A patch of protein surface made mostly of loops poses a mixed chemical problem. Aromatic rings and prolines offer nonpolar surface to cover, but among them lie charged side chains and backbone groups that give up water when buried and need new partners. The target here, a putative thioredoxin from Nitrososphaeria, presented such a patch to a 90-residue helical minibinder. All structures were computed, and every effect on binding was a judgment drawn from a predicted interface, with nothing measured.

Target sequence: MVDPVKGTVTKRTFTGKPLFIFFTTTWCTPCQIGAQNLAKYDDETGGSAFDVLIVFVDPREGDQQYVDWKGKYGRDDWYVAEGVGMATAYKVRYLDTKYVLDKDGKITWVDLNPLEYSKVKQVLARLV

Starting binder sequence: NKKKKSREEIRKRLEAWLRRVIKPMGLDGDEEFYIEVLLDIADELIDKGYSEQRIQNIFSSILYGFLLNSDIKNREDFRRFAREVVRELQ

Predicted complex (target, then binder):
């Protein structure tokens, strides 16, 4: 996967920290709100307790839209990439699909519901 | 009346949202049908007490699946698919 600004993203990019993976499109309104809730928690924990990878799954969207989206709803240190292939590999059928991986890369949580701040805290606080 | 008024307001906002999201998808002449199907589902979900945010969450998944699935070629395929997603996400 390739972030338009940060370059190539691999499993090694995220080794040693929990990883929050969020499958979205730029037009998914509940995803935008969920991202803002995640960013709030990321801010409150100092911005370095976990990594975030935003996977864009609408093949009609492009790099500038991902960067603009991150500026509106996320954080500069988040990774963003086109990920139709990753959505296929993870068998993602639905938007607003989230995975949380522990520091060893094991999936510890999967959810499809709108992401509320209280859930962000509940899931990630266990992994620090 | 308060309940009926709130229901109509939610439905109006959902319709406006659907038109905004669907317009750039280029749905070759059947856009009004797809919106009509989703609004019928919205009426049901509102009556069941689903929030606007939850309904948008479900509809985003319907539209995502529709966007990626070239096998949806007619009105009945879309209705069947939309209902399947609703059942799975309820």

In the starting model, the binder's first helix lay against the target's W27, T29 and R60. Its third helix ran across the site, meeting target residues P30, L95, D96 and P114 among others, and its fourth reached the target's R93 and Y94. Each mutant was made from the current lead, initially this design, and compared with it.

The first mutant changed Y to A at position 64, and the predicted effect on affinity was detrimental. From the third helix, the tyrosine had rested against the target's V57, R93, Y94 and L95. With alanine, the binder could not be placed reliably, probably because a methyl group cannot fill the space of an aromatic ring. The mutation was dropped.

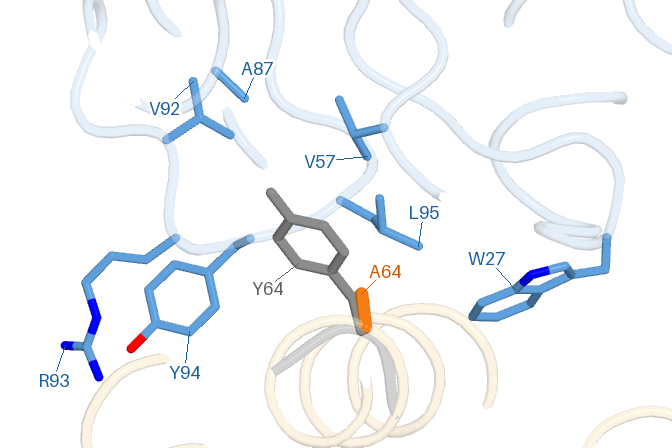
Y to A at position 64, laid onto the earlier design's pose, with the old side chain gray, the new one orange and target residues including V57, R93, Y94 and L95 blue. These views use one predicted model apiece and draw its polar contacts as dashes; a bond that most other predictions lack is treated as absent in the text.

In our computational screen, D to G at position 71 was predicted to strengthen binding. Neither residue at this loop position made lasting contact with the target, and the binder's L67 lost its contact with target R60, so the contacts did not explain the gain. This mutant became the current lead.

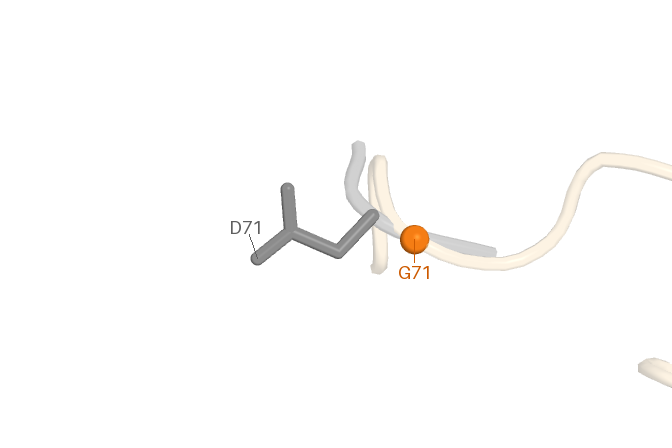
D to G at position 71, with no target residue near enough to be drawn.

The mutant with N to F at position 57 was expected to bind far less strongly than the current lead. The asparagine had lain against the target's P30 and P114 while hydrogen bonding to its D96 and the backbone of its L112. Phenylalanine is bulkier and can make neither bond, which may be why no credible complex emerged. Asparagine stayed.

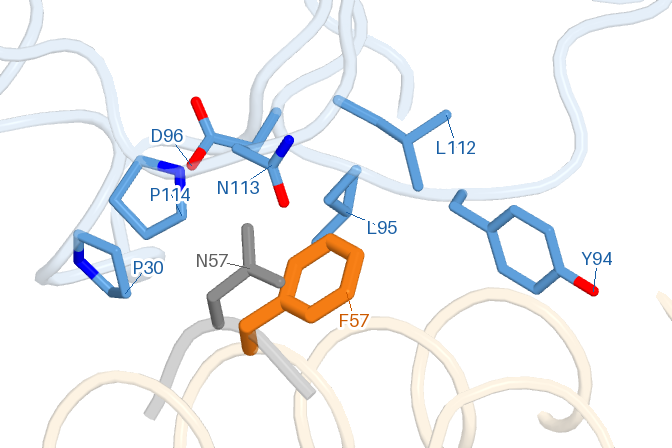
N to F at position 57, near target P30, D96, L112 and P114.

Next came A to P at position 16, P to A at position 24 and M to A at position 25, and modelled binding was stronger than that of the current lead. Position 16 stayed clear of the target. The binder's A24 now touched target W27 and made a backbone hydrogen bond to target R60, contacts that P24 had lacked in the current lead. A25 retained methionine's contacts with the same two residues, so a long side chain seemed unnecessary there. All three mutations were kept, though none could be credited alone.

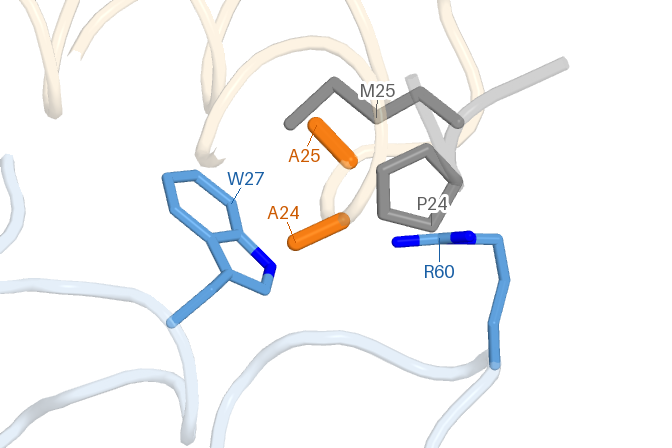
P to A at position 24 and M to A at position 25, beside target W27 and R60.

Changing A to E at position 25, Q to R at position 56 and S to K at position 61 seemed to hurt predicted binding badly. The binder's Q56 had touched target P30, and its S61 had sat against target Y94 while hydrogen bonding to the backbone of target L95. Three long, charged side chains may have been too much for these close contacts, and the model found no convincing arrangement. The set was discarded.

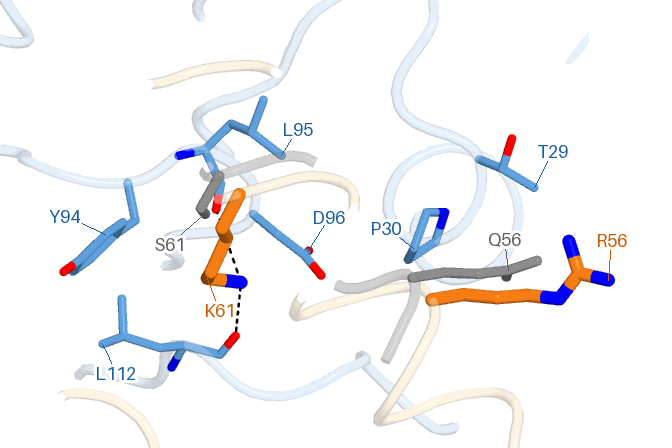
Q to R at position 56 and S to K at position 61, near target P30, Y94 and L95.

For A to M at position 25, Q to L at position 53 and N to K at position 57, the computed effect on affinity was strongly detrimental. How this mutant would sit on the target was uncertain. Losing the hydrogen bonds of the binder's N57 was a plausible cause, given the phenylalanine result, but the other mutations could have contributed. None was kept.

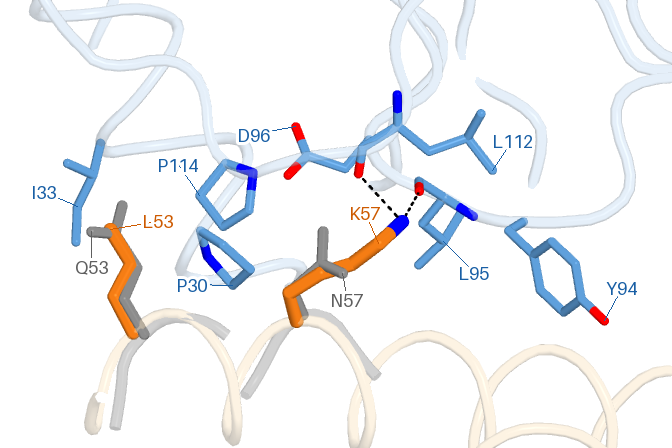
Q to L at position 53 and N to K at position 57, near target P30, I33, D96 and P114.

The screen predicted that Q to I at position 53 would strengthen binding. Glutamine at this third-helix position had reached only the target's P114, whereas isoleucine also met its P30 and I33. All three are nonpolar, so a branched hydrocarbon probably covered them better than an amide did. The mutant became the current lead.

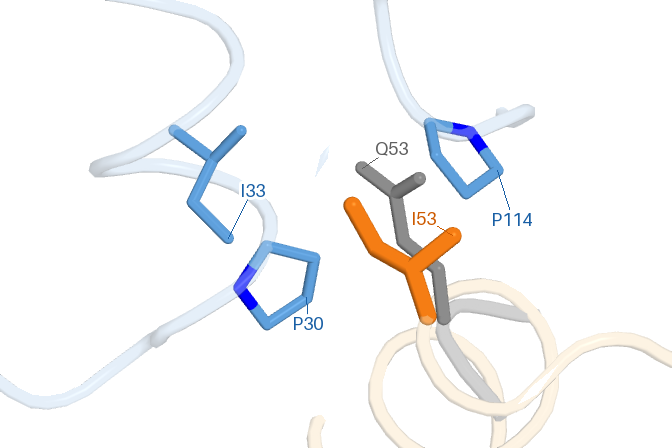
Q to I at position 53, among target P30, I33 and P114.

With Q to R at position 56, now on its own, the binder was expected to bind less strongly than the current lead. Both side chains lay against target P30, so the contacts gave no clear reason, although a proline offers nothing to pair with a positive charge. Glutamine was retained.

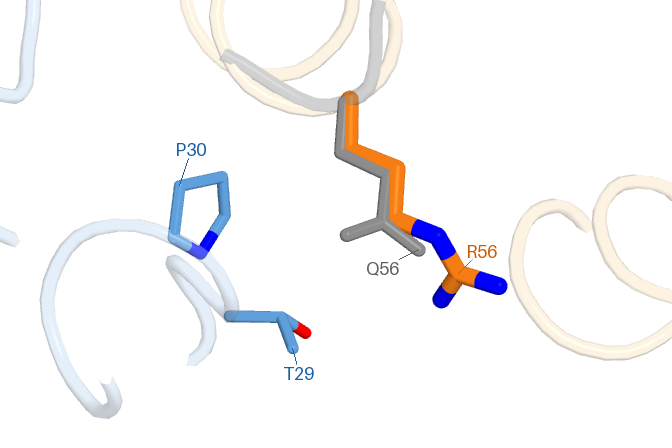
Q to R at position 56, beside target T29 and P30.

The following mutant combined L to E at position 63, Y to I at position 64 and L to S at position 89, and its modelled binding was far weaker. The original residues had covered, respectively, the target's W27, its V57 and L95, and its Y94. No dependable complex was predicted, perhaps because three nonpolar contacts were disturbed at once. The current lead stood.

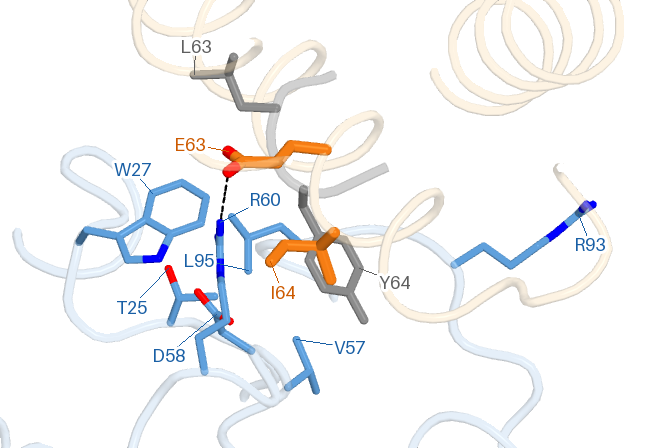
L to E at position 63 and Y to I at position 64, near target W27, V57 and L95.

The change from S to F at position 60 seemed to hurt greatly in the prediction. This third-helix serine had only grazed the target's W27, C28, T29, P30 and L95. A light touch on so many neighbors can mean a confined space, and the ring probably did not fit, since the binder no longer had a well-defined placement. Serine stayed.

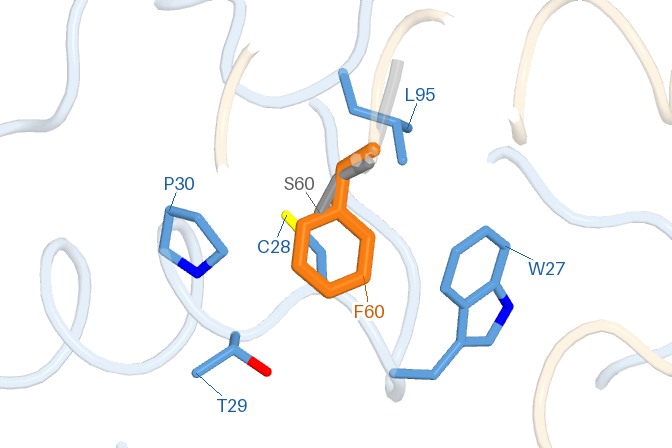
S to F at position 60, near target W27, C28, T29, P30 and L95.

For A to K at position 25, the predicted effect on affinity was severely detrimental. Lysine kept alanine's contact with target W27 and its backbone hydrogen bond to target R60. It added a salt bridge to target D58, but also brought its charge near the positive R60. Nearby, the binder's V21 gained contact with target W27 while its A24 lost both contacts. A long, charged side chain apparently suited this spot poorly, and it was rejected.

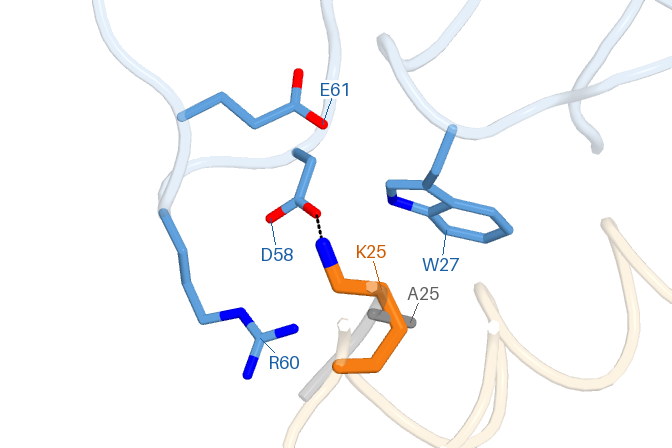
A to K at position 25, near target W27, D58 and R60.

In the screen, S to P at position 61 was predicted to weaken binding sharply, and no trustworthy complex was obtained. Proline has no hydroxyl to offer the backbone of target L95, and it tends to kink a helix. Either could have undone serine's fit beside target Y94, and the mutation was dropped.

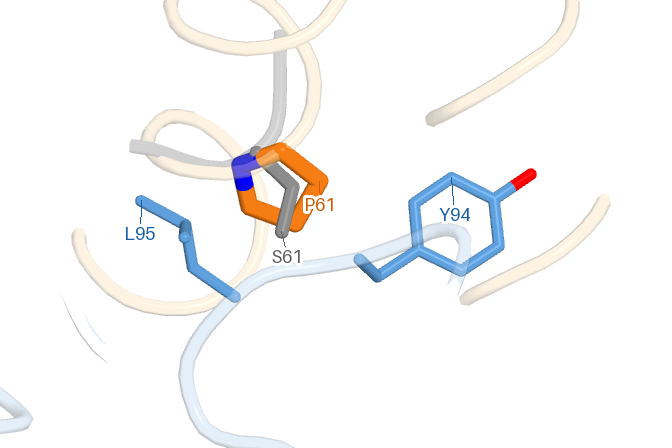
S to P at position 61, laid onto the earlier design's pose, beside target Y94 and L95.

A mutant carrying A to K at position 24, S to G at position 60 and S to A at position 61 was expected to bind much less strongly. The binder's K24 still touched target W27 and its A61 still touched target Y94, but the hydrogen bonds from these positions to target R60 and L95 disappeared. G60 brushed fewer neighbors, and contacts elsewhere shifted. The lost bond at position 61 was one suspect among several, and the set was discarded.

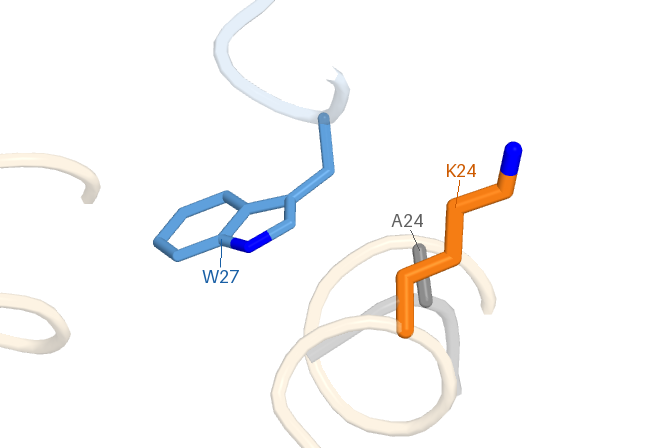
A to K at position 24, beside target W27.

For the mutant with A to R at position 25, computed binding was far weaker than that of the current lead. Arginine reproduced lysine's contacts, including the salt bridge to target D58 and the like charge near target R60. Evidently a new salt bridge did not guarantee a better prediction. Alanine remained.

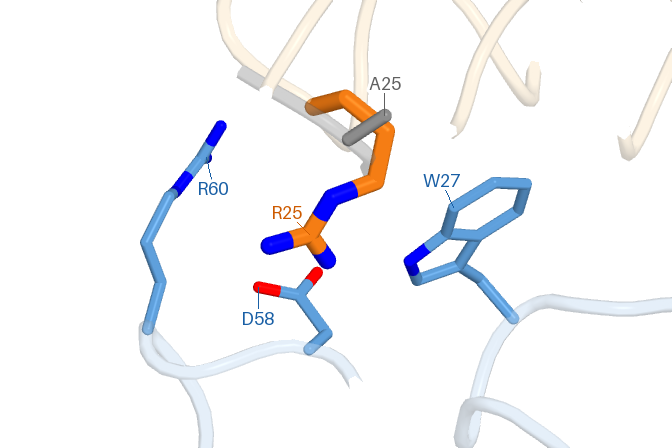
A to R at position 25, near target W27, D58 and R60.

The change from G to K at position 26 seemed to help predicted binding. Both residues at this loop position only skimmed target R60. Elsewhere, the binder's V21 settled against target W27 and its L67 against target D58, while its A24 let go of target W27 and R60. Any benefit was therefore probably indirect. This mutant became the current lead.

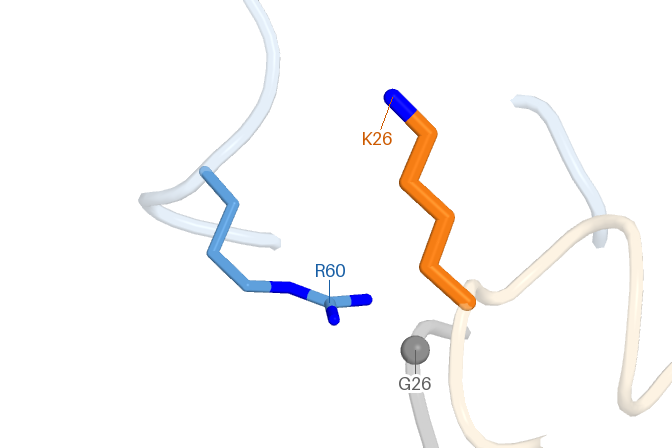
G to K at position 26, near target R60.

Combining K to G at position 26, N to S at position 57 and L to G at position 67 had a strongly detrimental effect on predicted affinity. Serine kept most of asparagine's contacts but missed the backbone of target L112. G67 gave up leucine's contacts with target D58 and R60, and the binder's L63 left target W27, although its A24 regained its contacts. With the previous gain also reversed, no single cause could be assigned. The current lead was unchanged.

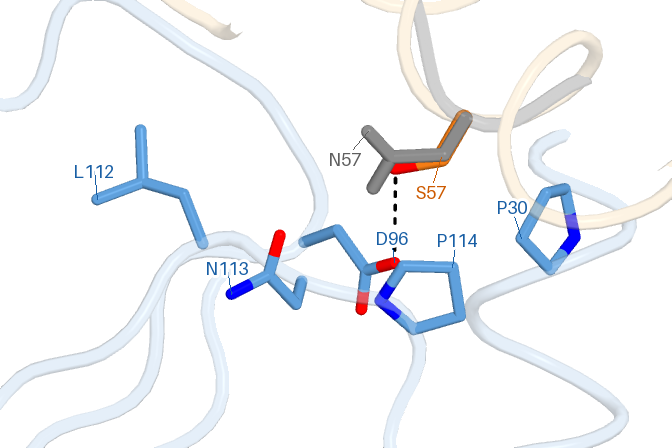
N to S at position 57, near target P30, D96, L112 and P114.

Screened again, now beside the binder's K26, A to K at position 25 was predicted to weaken binding greatly. Lysine made the same contacts as alanine, with neither the salt bridge nor the close like charge seen earlier. The contacts did not explain this loss, and repulsion from target R60 could not be the whole account of this position. Alanine was kept.

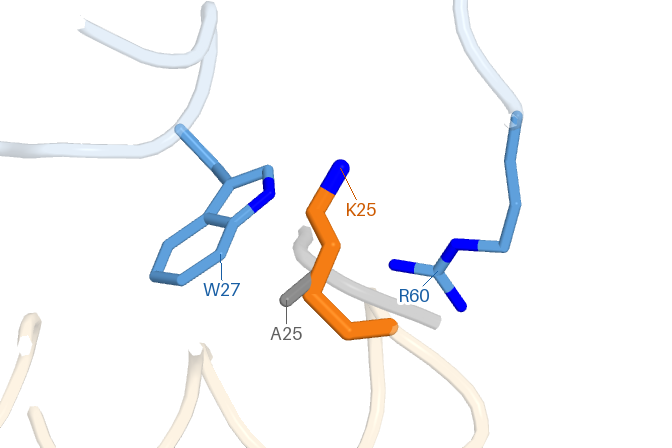
A to K at position 25, beside target W27 and R60.

The mutant with Y to F at position 64 was expected to bind less strongly than the current lead. By this stage the tyrosine touched the target's T25, W27, V57 and L95 and hydrogen bonded to the V57 backbone. Phenylalanine kept only the packing against target V57 and L95. Since the two differ by just a hydroxyl, that group appeared to matter along with the ring. Tyrosine stayed.

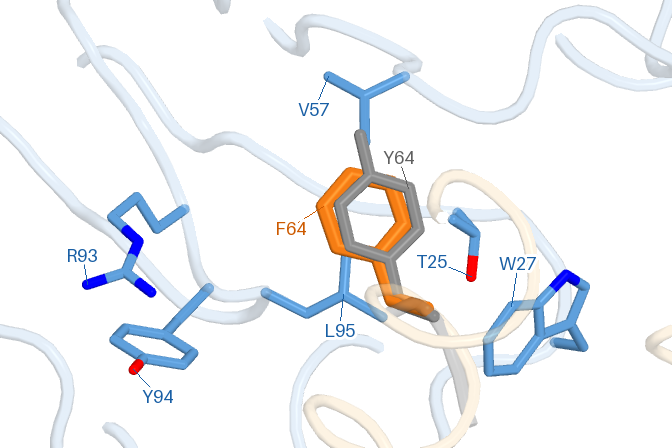
Y to F at position 64, near target T25, W27, V57 and L95.

With V to T at position 21, D to K at position 30 and R to K at position 54, modelled binding was stronger than that of the current lead. The binder's T21 kept valine's contact with target W27, and its position 30 stayed away from the interface. R54 had scarcely reached the target's N113 and P114, whereas K54 hydrogen bonded to the former and lay against the latter. The binder's E84 also gained a salt bridge to target R93, and its L89 reached target L112. All three mutations were kept, their separate contributions unresolved.

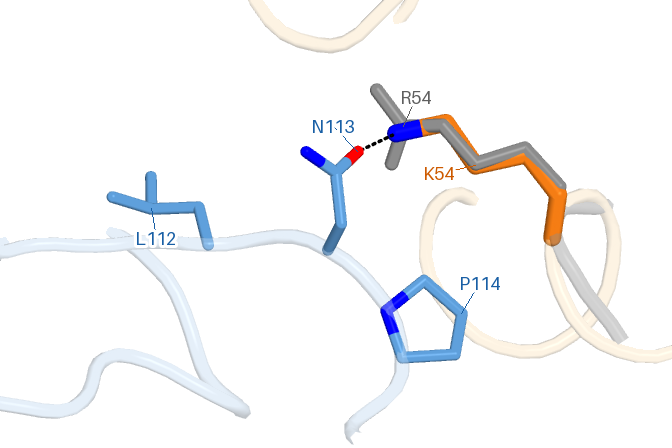
R to K at position 54, near target L112, N113 and P114.

That mutant was the best design overall, with a confidently modelled interface and far stronger predicted binding than the start.

Final binder sequence: NKKKKSREEIRKRLEPWLRRTIKAAKLDGKEEFYIEVLLDIADELIDKGYSEIKIQNIFSSILYGFLLNSGIKNREDFRRFAREVVRELQ

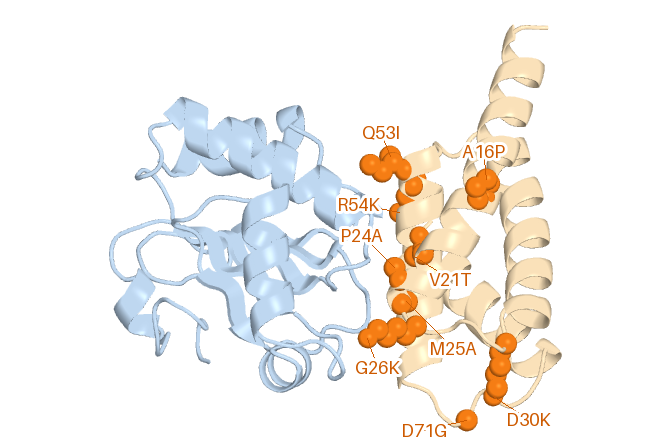
The final complex, with the target pale blue, the binder pale orange and side chains that differ from the start as orange spheres.

The predictions favored a binder whose third helix matched the target closely in size and polarity. They favored asparagine at position 57, bonded to target D96 and the L112 backbone, and serine at position 61, bonded to the target's L95 backbone. Position 64 did best with tyrosine, supplying both a ring and a hydroxyl beside target V57. Position 53 preferred isoleucine against target P30, I33 and P114, while position 56 preferred glutamine to arginine.

Around this core, the best model had a small alanine at position 25 and leucine at position 63 against target W27, with the binder's L67 on target D58 and R60. The binder's V85, E88 and L89 covered target Y94, its E84 and E88 paired with target R93, and its K54 bonded to target N113, although these were never tested singly. The predictions argued against bulky rings at positions 57 and 60, proline at 61, trimming the tyrosine at 64, and long, positively charged side chains at 25, even when they formed a salt bridge.